Single mutations in a nanobody designed against a Burkholderia DUF7660 protein

The target was a DUF7660 family protein from Burkholderia, or possibly one domain of it. Its site was largely helical, combining an aromatic patch, polar edges and an acidic residue at the end of the chain. All structures and outcomes here were computed, and none was confirmed by experiment.

Target sequence: MELSELVSRIESKEELADFVGQLLKDLEENRAEWENQTLERFLLAMESWIRSMDSFYKNTNQEVPVTPNWRTLGDILYAAKIYE

Starting nanobody sequence: EVQLVESGGGVVQPGGSLRLSCAASGFGYLILRSYWYRQAAGIERELIASISSRGKIEYVDSVKGRFTISRDNSENTMYLQMNSLRAEDTGLYYCTAKVLYTNDLSGMLPKYYWGQGTLVTVSS

This is the structural model for those sequences.
Amino acid sequence: MELSELVSRIESKEELADFVGQLLKDLEENRAEWENQTLERFLLAMESWIRSMDSFYKNTNQEVPVTPNWRTLGDILYAAKIYE
Amino acid sequence: EVQLVESGGGVVQPGGSLRLSCAASGFGYLILRSYWYRQAAGIERELIASISSRGKIEYVDSVKGRFTISRDNSENTMYLQMNSLRAEDTGLYYCTAKVLYTNDLSGMLPKYYWGQGTLVTVSS
Repeated sequence: MELSELVSRIESKEELADFVGQLLKDLEENRAEWENQTLERFLLAMESWIRSMDSFYKNTNQEVPVTPNWRTLGDILYAAKIYE
Repeated sequence: EVQLVESGGGVVQPGGSLRLSCAASGFGYLILRSYWYRQAAGIERELIASISSRGKIEYVDSVKGRFTISRDNSENTMYLQMNSLRAEDTGLYYCTAKVLYTNDLSGMLPKYYWGQGTLVTVSS
């Protein structure tokens, strides 16, 4: 299952933990495909995403999270890989 | 669905300038990065410039200093200012967007969308 599909299915801390494991495996196997392939770039992208993420939810016809849930955390982690 | 429409192509003499526009419309997506490609007759498409949602800009060497990519977020439009045009810049110019979609099963899915192109001809 692709990472983008896995993140959308996160409903528990166990599923979030499993997703983080898959994210690490993807980094190890497909590093060149990562926009943010170093810790510094990953964290910078994460910060930028968190500051602006409401527009993603609005633009994709999703409710903007009022309080974060396990899926919100997964979204942040996945976005940190790809956000540019 | 995303729709990208290029405009601003035309005929110009060597040394001249043109400004291309790429208007994005639709909903259900977030743009991660936008690109300008060009294609001359008989040649594969060439990436020439890109700008990310965070404002990171890249050019190929052949256009550096002559072309400027920019974006107007209030109008959801990307531009390519082309100065000091040369005959080898002749071609069909496409805009492309890497977008982030979601659907019932895919979540945050990156996809690429292409415009139809606008023709730039540099000739005397």

Residues are numbered sequentially along each chain, without an antibody scheme. In the starting model, all three binding loops (CDR1, CDR2 and CDR3) met the target. Binder L30, L100 and M108 rested against target W49 and F56, while binder R33, S52, R54 and K98 gathered around target E84.

Y35L, when placed in CDR1 of the starting design, shifted predicted binding favorably and was carried forward. The tyrosine had only grazed target E84, and the leucine made no lasting contact. Binder Y29 gained a backbone hydrogen bond to target N59, while binder S106 and M108 lost theirs to target S4 and Y78. The benefit was probably indirect, perhaps because a smaller side chain let the loops settle differently.

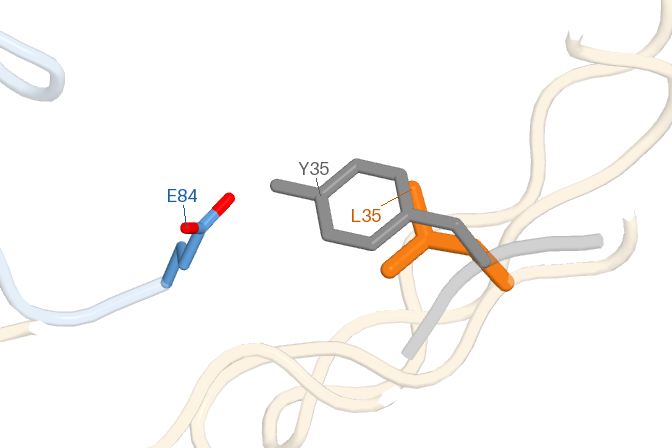
Y35L near target E84, with the old side chain in gray, the new one in orange and the target in blue. The close-ups each come from a single predicted structure, whose polar contacts are dashed; the description keeps to bonds found in a majority of the models.

Once Y29T was in CDR1, predicted affinity was much lower than for the best design so far. The backbone hydrogen bond from Y29 to target N59 gave way to a marginal contact. Since the bond came from the main chain, the threonine may have acted by altering the shape of the loop.

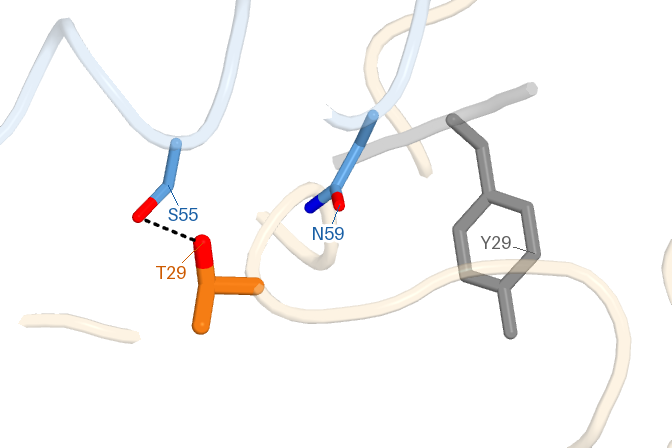
Y29T with target S55 and N59, the old binder overlaid on the new pose.

The CDR3 mutant K98N showed diminished binding in the prediction. The lysine had formed a salt bridge with target E84, which the shorter, neutral asparagine scarcely reached. Binder S53 also lost its backbone bond to E84, and a salt bridge gained between binder K56 and target E35 apparently did not compensate.

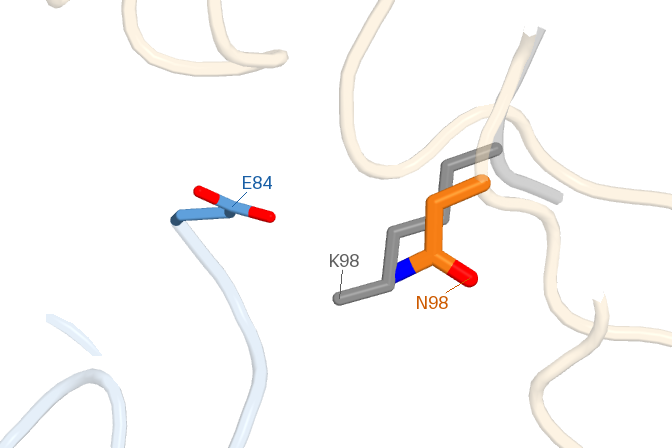
K98N with target E84.

M108I, placed in CDR3, shifted predicted binding very unfavorably. The methionine had lain against target W49, F56, D75, Y78 and A79, whereas the variant could not be positioned reliably on the target. Isoleucine is also hydrophobic, but it branches next to the backbone and may have fitted this aromatic patch less well than a long, flexible chain.

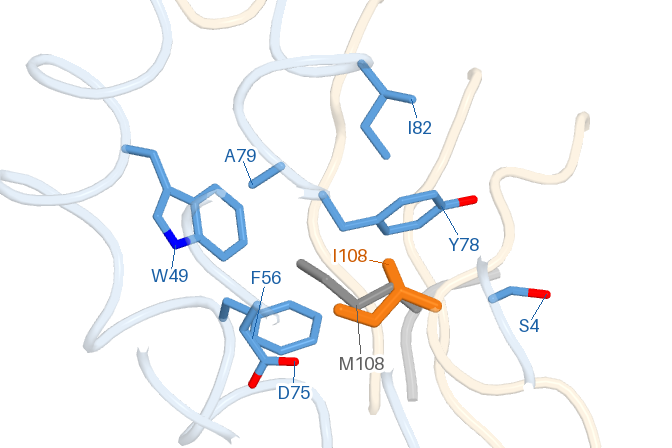
M108I with target W49, F56, D75, Y78 and A79 among the residues drawn.

With R54Y in CDR2, computed affinity was far lower. The arginine had stretched across target A45, S48, Y83 and E84 and made a main-chain hydrogen bond with E84. No dependable binding arrangement emerged for the variant. A rigid, neutral ring was plausibly a poor substitute for a flexible, positive side chain beside the target's acidic end.

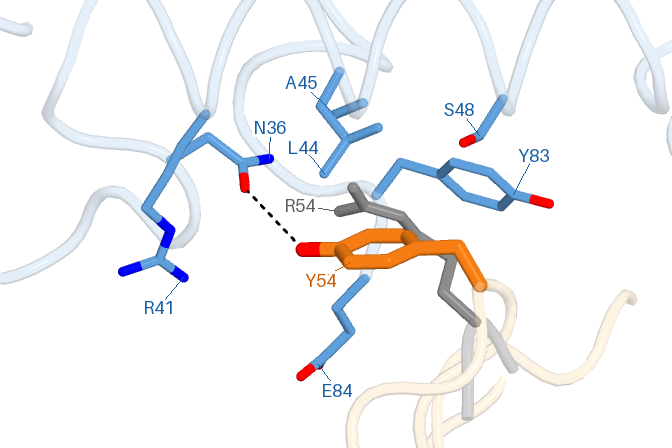
R54Y with target N36, R41, L44, A45, S48, Y83 and E84.

For the CDR3 mutant L105E, predicted binding was diminished. The leucine had brushed target E5 and S8, and the glutamate only brushed E5. Repulsion between the two glutamates was a possible cause, although such light contacts did not establish it.

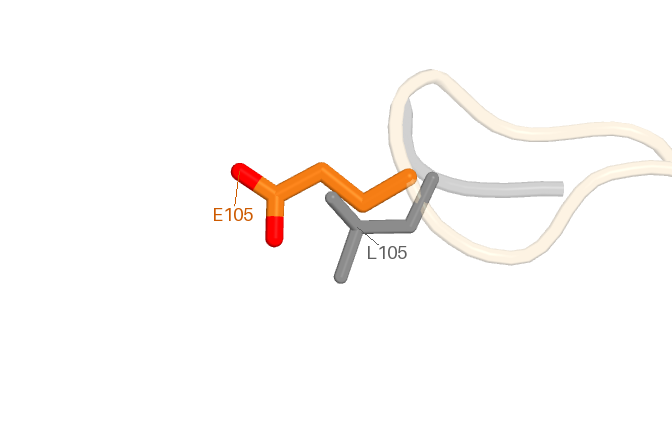
L105E, with no target residue near enough to be drawn.

R33N, introduced into CDR1, caused a large unfavorable shift in predicted binding. The arginine had both packed against target E84 and formed a salt bridge with it, and the variant's placement on the target was uncertain. Losing both reach and positive charge probably weakened the hold on E84.

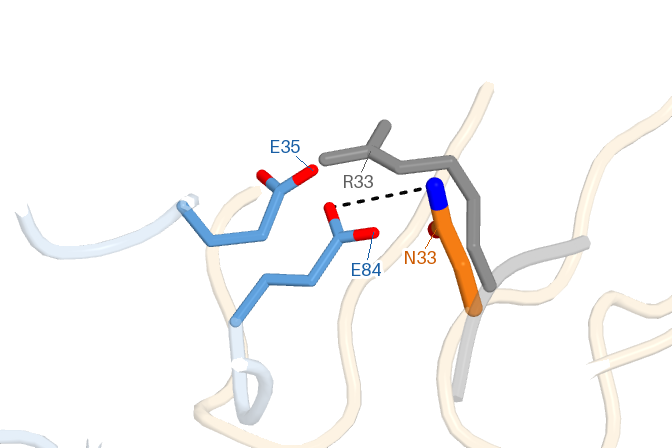
R33N with target E35 and E84.

Once S106G was in CDR3, predicted affinity was higher, and the mutation joined Y35L in the best design so far. The serine had packed against and hydrogen bonded to target S4, whereas the glycine backbone bonded to target R71. Binder L105 gained packing against target S8 and its own backbone bond to R71, and binder S53 added a bond to the backbone of target E84. The conformational freedom of glycine may have allowed this rearrangement.

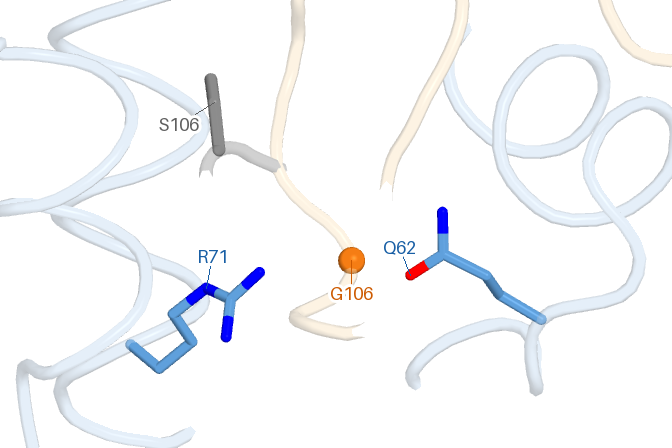
S106G with target Q62 and R71, the old binder overlaid on the new pose.

Mutant M108L had diminished predicted binding relative to this new best design. The leucine touched the same target residues as the methionine, so its list of partners did not explain the result. Elsewhere, binder L30 traded target F56 for Y83 and binder R54 lost target S48, suggesting that the forked side chain seated the nanobody a little differently.

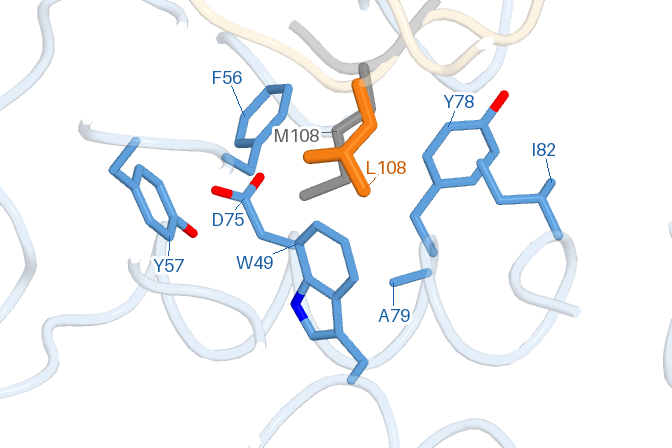
M108L with target W49, F56, Y57, D75, Y78, A79 and I82.

M108P, when placed in the best design so far, shifted modelled binding unfavorably. The proline kept target F56 and Y78 and picked up V7, but lost W49, D75 and A79. Binder S53 also lost its hydrogen bonds to target E84. The compact ring was probably too short to cover the patch, and new hydrogen bonds from binder N103 and G106 did not appear to offset this.

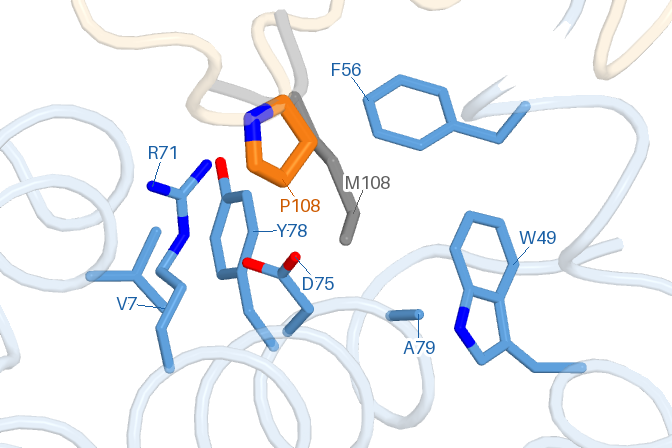
M108P with target V7, W49, F56, R71, D75, Y78 and A79.

With P110V in CDR3, expected affinity was higher, and the mutation was kept alongside Y35L and S106G. The proline had lightly touched target Y78 and I82, and the valine lightly touched I82 alone. Hydrogen bonds appeared from binder N103 to target E5, from the binder L105 backbone to target S8, and between the backbones of binder M108 and target S4. L105 gave up its packing on S8 and its bond to target R71. Removing the proline's constraint may have let CDR3 lie more favorably along the target's first helix.

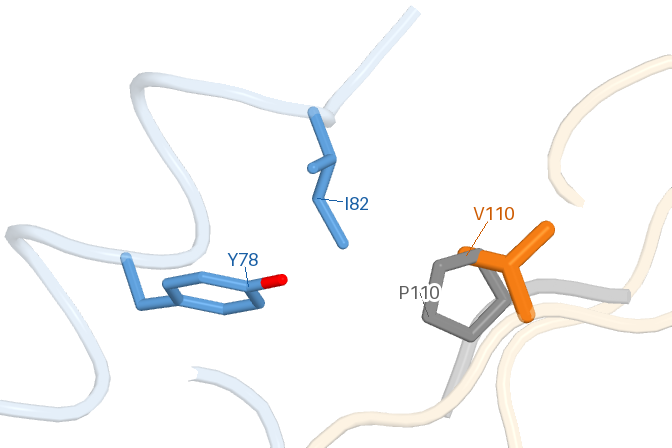
P110V with target Y78 and I82.

Mutant Y29T, made on this updated design, showed greatly diminished predicted binding. The backbone bond from position 29 to target N59 was again lost, now along with the bond from binder G28 to N59 and the packing of binder L30 against target F56. The tyrosine thus seemed to support a whole stretch of CDR1.

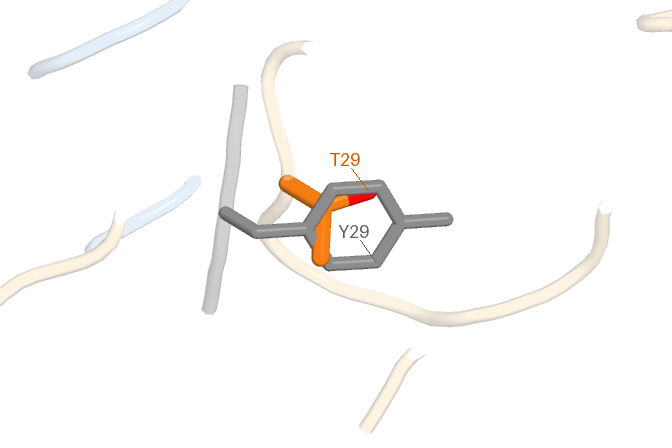
Y29T, with no target residue close enough to appear.

T102D, placed in CDR3, shifted predicted binding very unfavorably. The aspartate rested against target T60 as the threonine had, but the hydrogen bonds from binder N103, L105 and M108 to target E5, S8 and S4 all disappeared. A charged group here may have displaced the following segment of the loop.

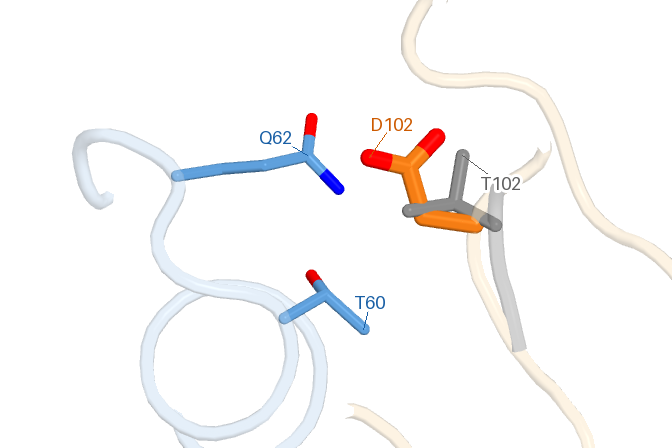
T102D with target T60 and Q62.

Once R33N was in the best design so far, predicted affinity was lower, though the drop was less severe than on the earlier background. The arginine in this design packed against target E84 without a salt bridge. The asparagine kept that packing and added a hydrogen bond, so the contacts alone did not account for the loss. Longer-range attraction between arginine and the glutamate may have mattered.

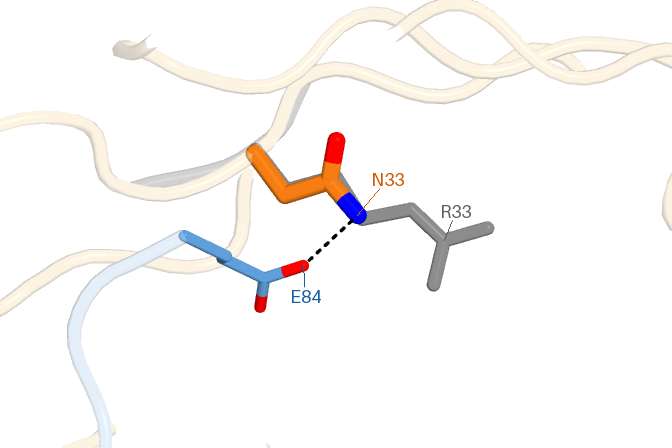
R33N with target E84.

For the CDR1 mutant Y29R, computed binding was sharply diminished. The arginine hardly touched target N59, the backbone bonds to it from binder positions 28 and 29 were lost, and binder L30 left target W49. Since both a small polar residue and a long charged one fared badly, the aromatic ring may have been what organized this loop.

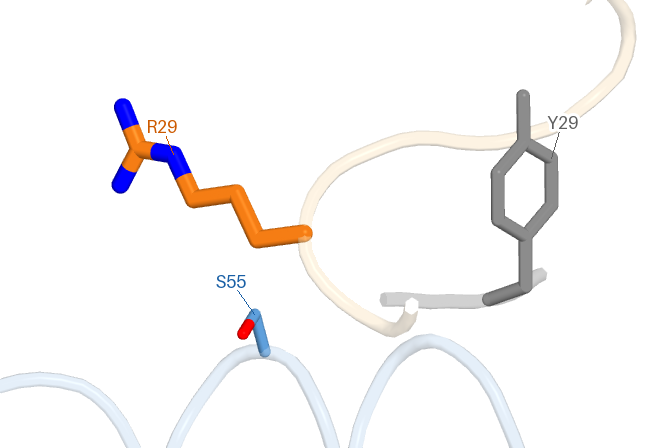
Y29R with target S55, the old binder overlaid on the new pose.

G28N, when placed in CDR1, left predicted binding about where it was and was not carried forward. The asparagine retained the glycine's backbone-to-backbone hydrogen bond with target N59. Asparagine adopts glycine-like backbone angles more readily than most residues, which could explain the tolerance.

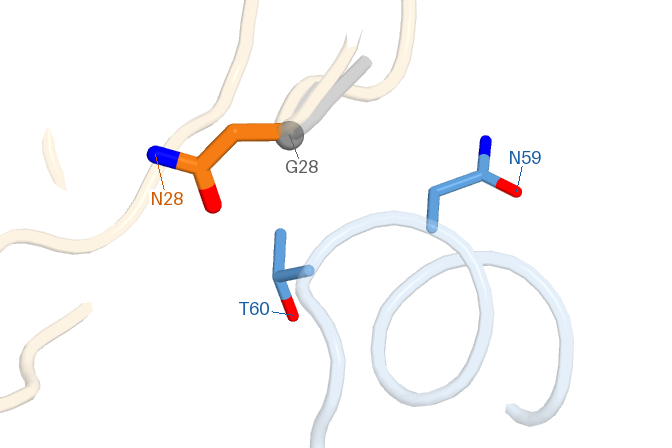
G28N with target N59 and T60.

With F27L in CDR1, predicted affinity was essentially unchanged, and the phenylalanine was retained. It had made only a glancing contact with target N59, and the leucine made no persistent one. The ring seemed to contribute little to the interface.

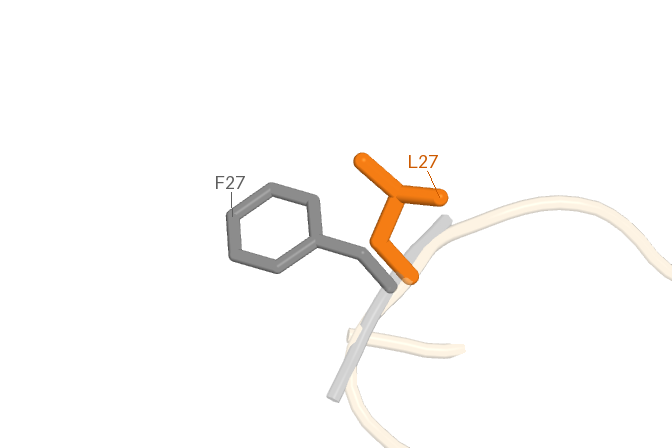
F27L, with no target residue within drawing range.

Mutant F27I roughly preserved predicted binding and was not adopted. Like leucine, isoleucine gave up the faint contact with target N59. Any of these bulky hydrophobic side chains apparently sufficed at this position.

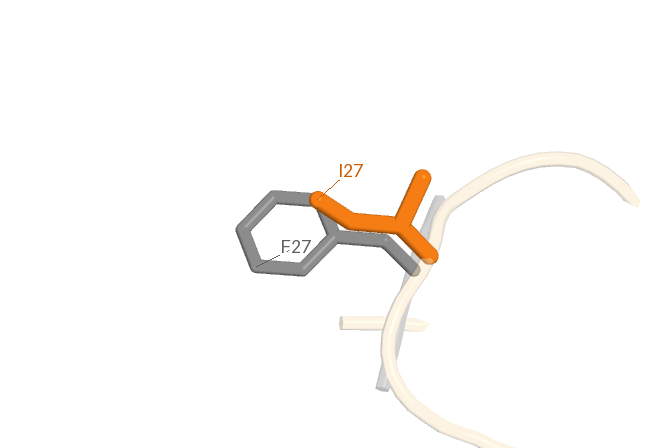
F27I, with no target residue near enough to be shown.

G28S, placed in CDR1, shifted predicted binding unfavorably. The serine's backbone still hydrogen bonded to target N59, but the pairing of the two main chains was gone, and binder L30 lost its packing against target F56. Because the larger asparagine had been tolerated, backbone geometry was a likelier cause than crowding.

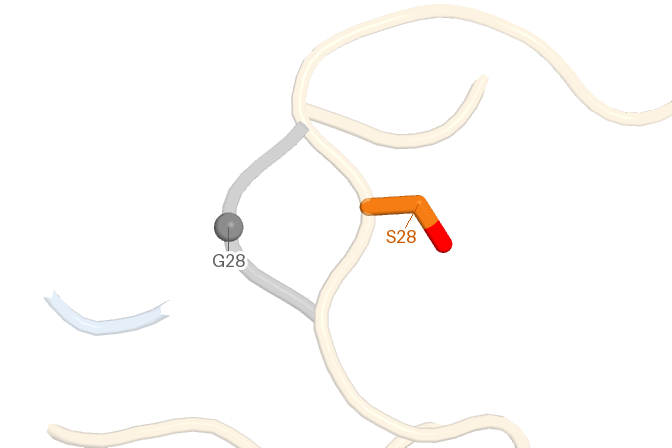
G28S, with the old binder overlaid on the new pose and no target residue close enough to be drawn.

The best design overall carried Y35L, S106G and P110V. It was predicted to bind far better than the starting nanobody, and its interface was modelled with confidence.

Final nanobody sequence: EVQLVESGGGVVQPGGSLRLSCAASGFGYLILRSLWYRQAAGIERELIASISSRGKIEYVDSVKGRFTISRDNSENTMYLQMNSLRAEDTGLYYCTAKVLYTNDLGGMLVKYYWGQGTLVTVSS

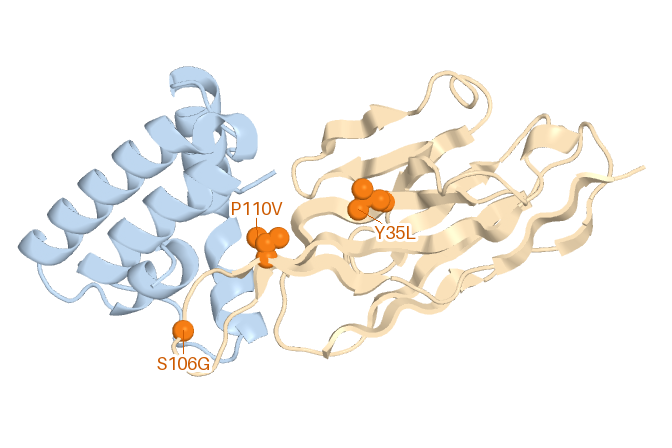
The whole final complex, with the target in pale blue, the binder in pale orange and the side chains that differ from the start as orange spheres.

Taken together, the predictions favored a binder that covered the target's aromatic patch and surrounded its E84. On the patch, binder L30, L100 and M108 supplied hydrophobic packing against target W49 and F56, and the long, unbranched methionine at 108 was preferred to leucine, proline and especially isoleucine. Around target E84, the predictions favored long, positive side chains at binder positions 33, 54 and 98, accompanied by hydrogen bonds from S52 and S53. Each neutral replacement tried at those three positions lowered predicted affinity.

At the edges of the site, the preferences appeared to concern loop shape. Backbone bonding to target N59 was best maintained with tyrosine at binder position 29, where threonine and arginine were costly, and with glycine or asparagine rather than serine at 28. Position 27 accepted other bulky hydrophobic residues. Leucine at 35, glycine at 106 and valine at 110 were favored despite making little or no side-chain contact with the target. The predictions also argued against acidic residues at binder positions 102 and 105, where threonine and leucine better suited the stretch of CDR3 running past target T60, E5 and S8.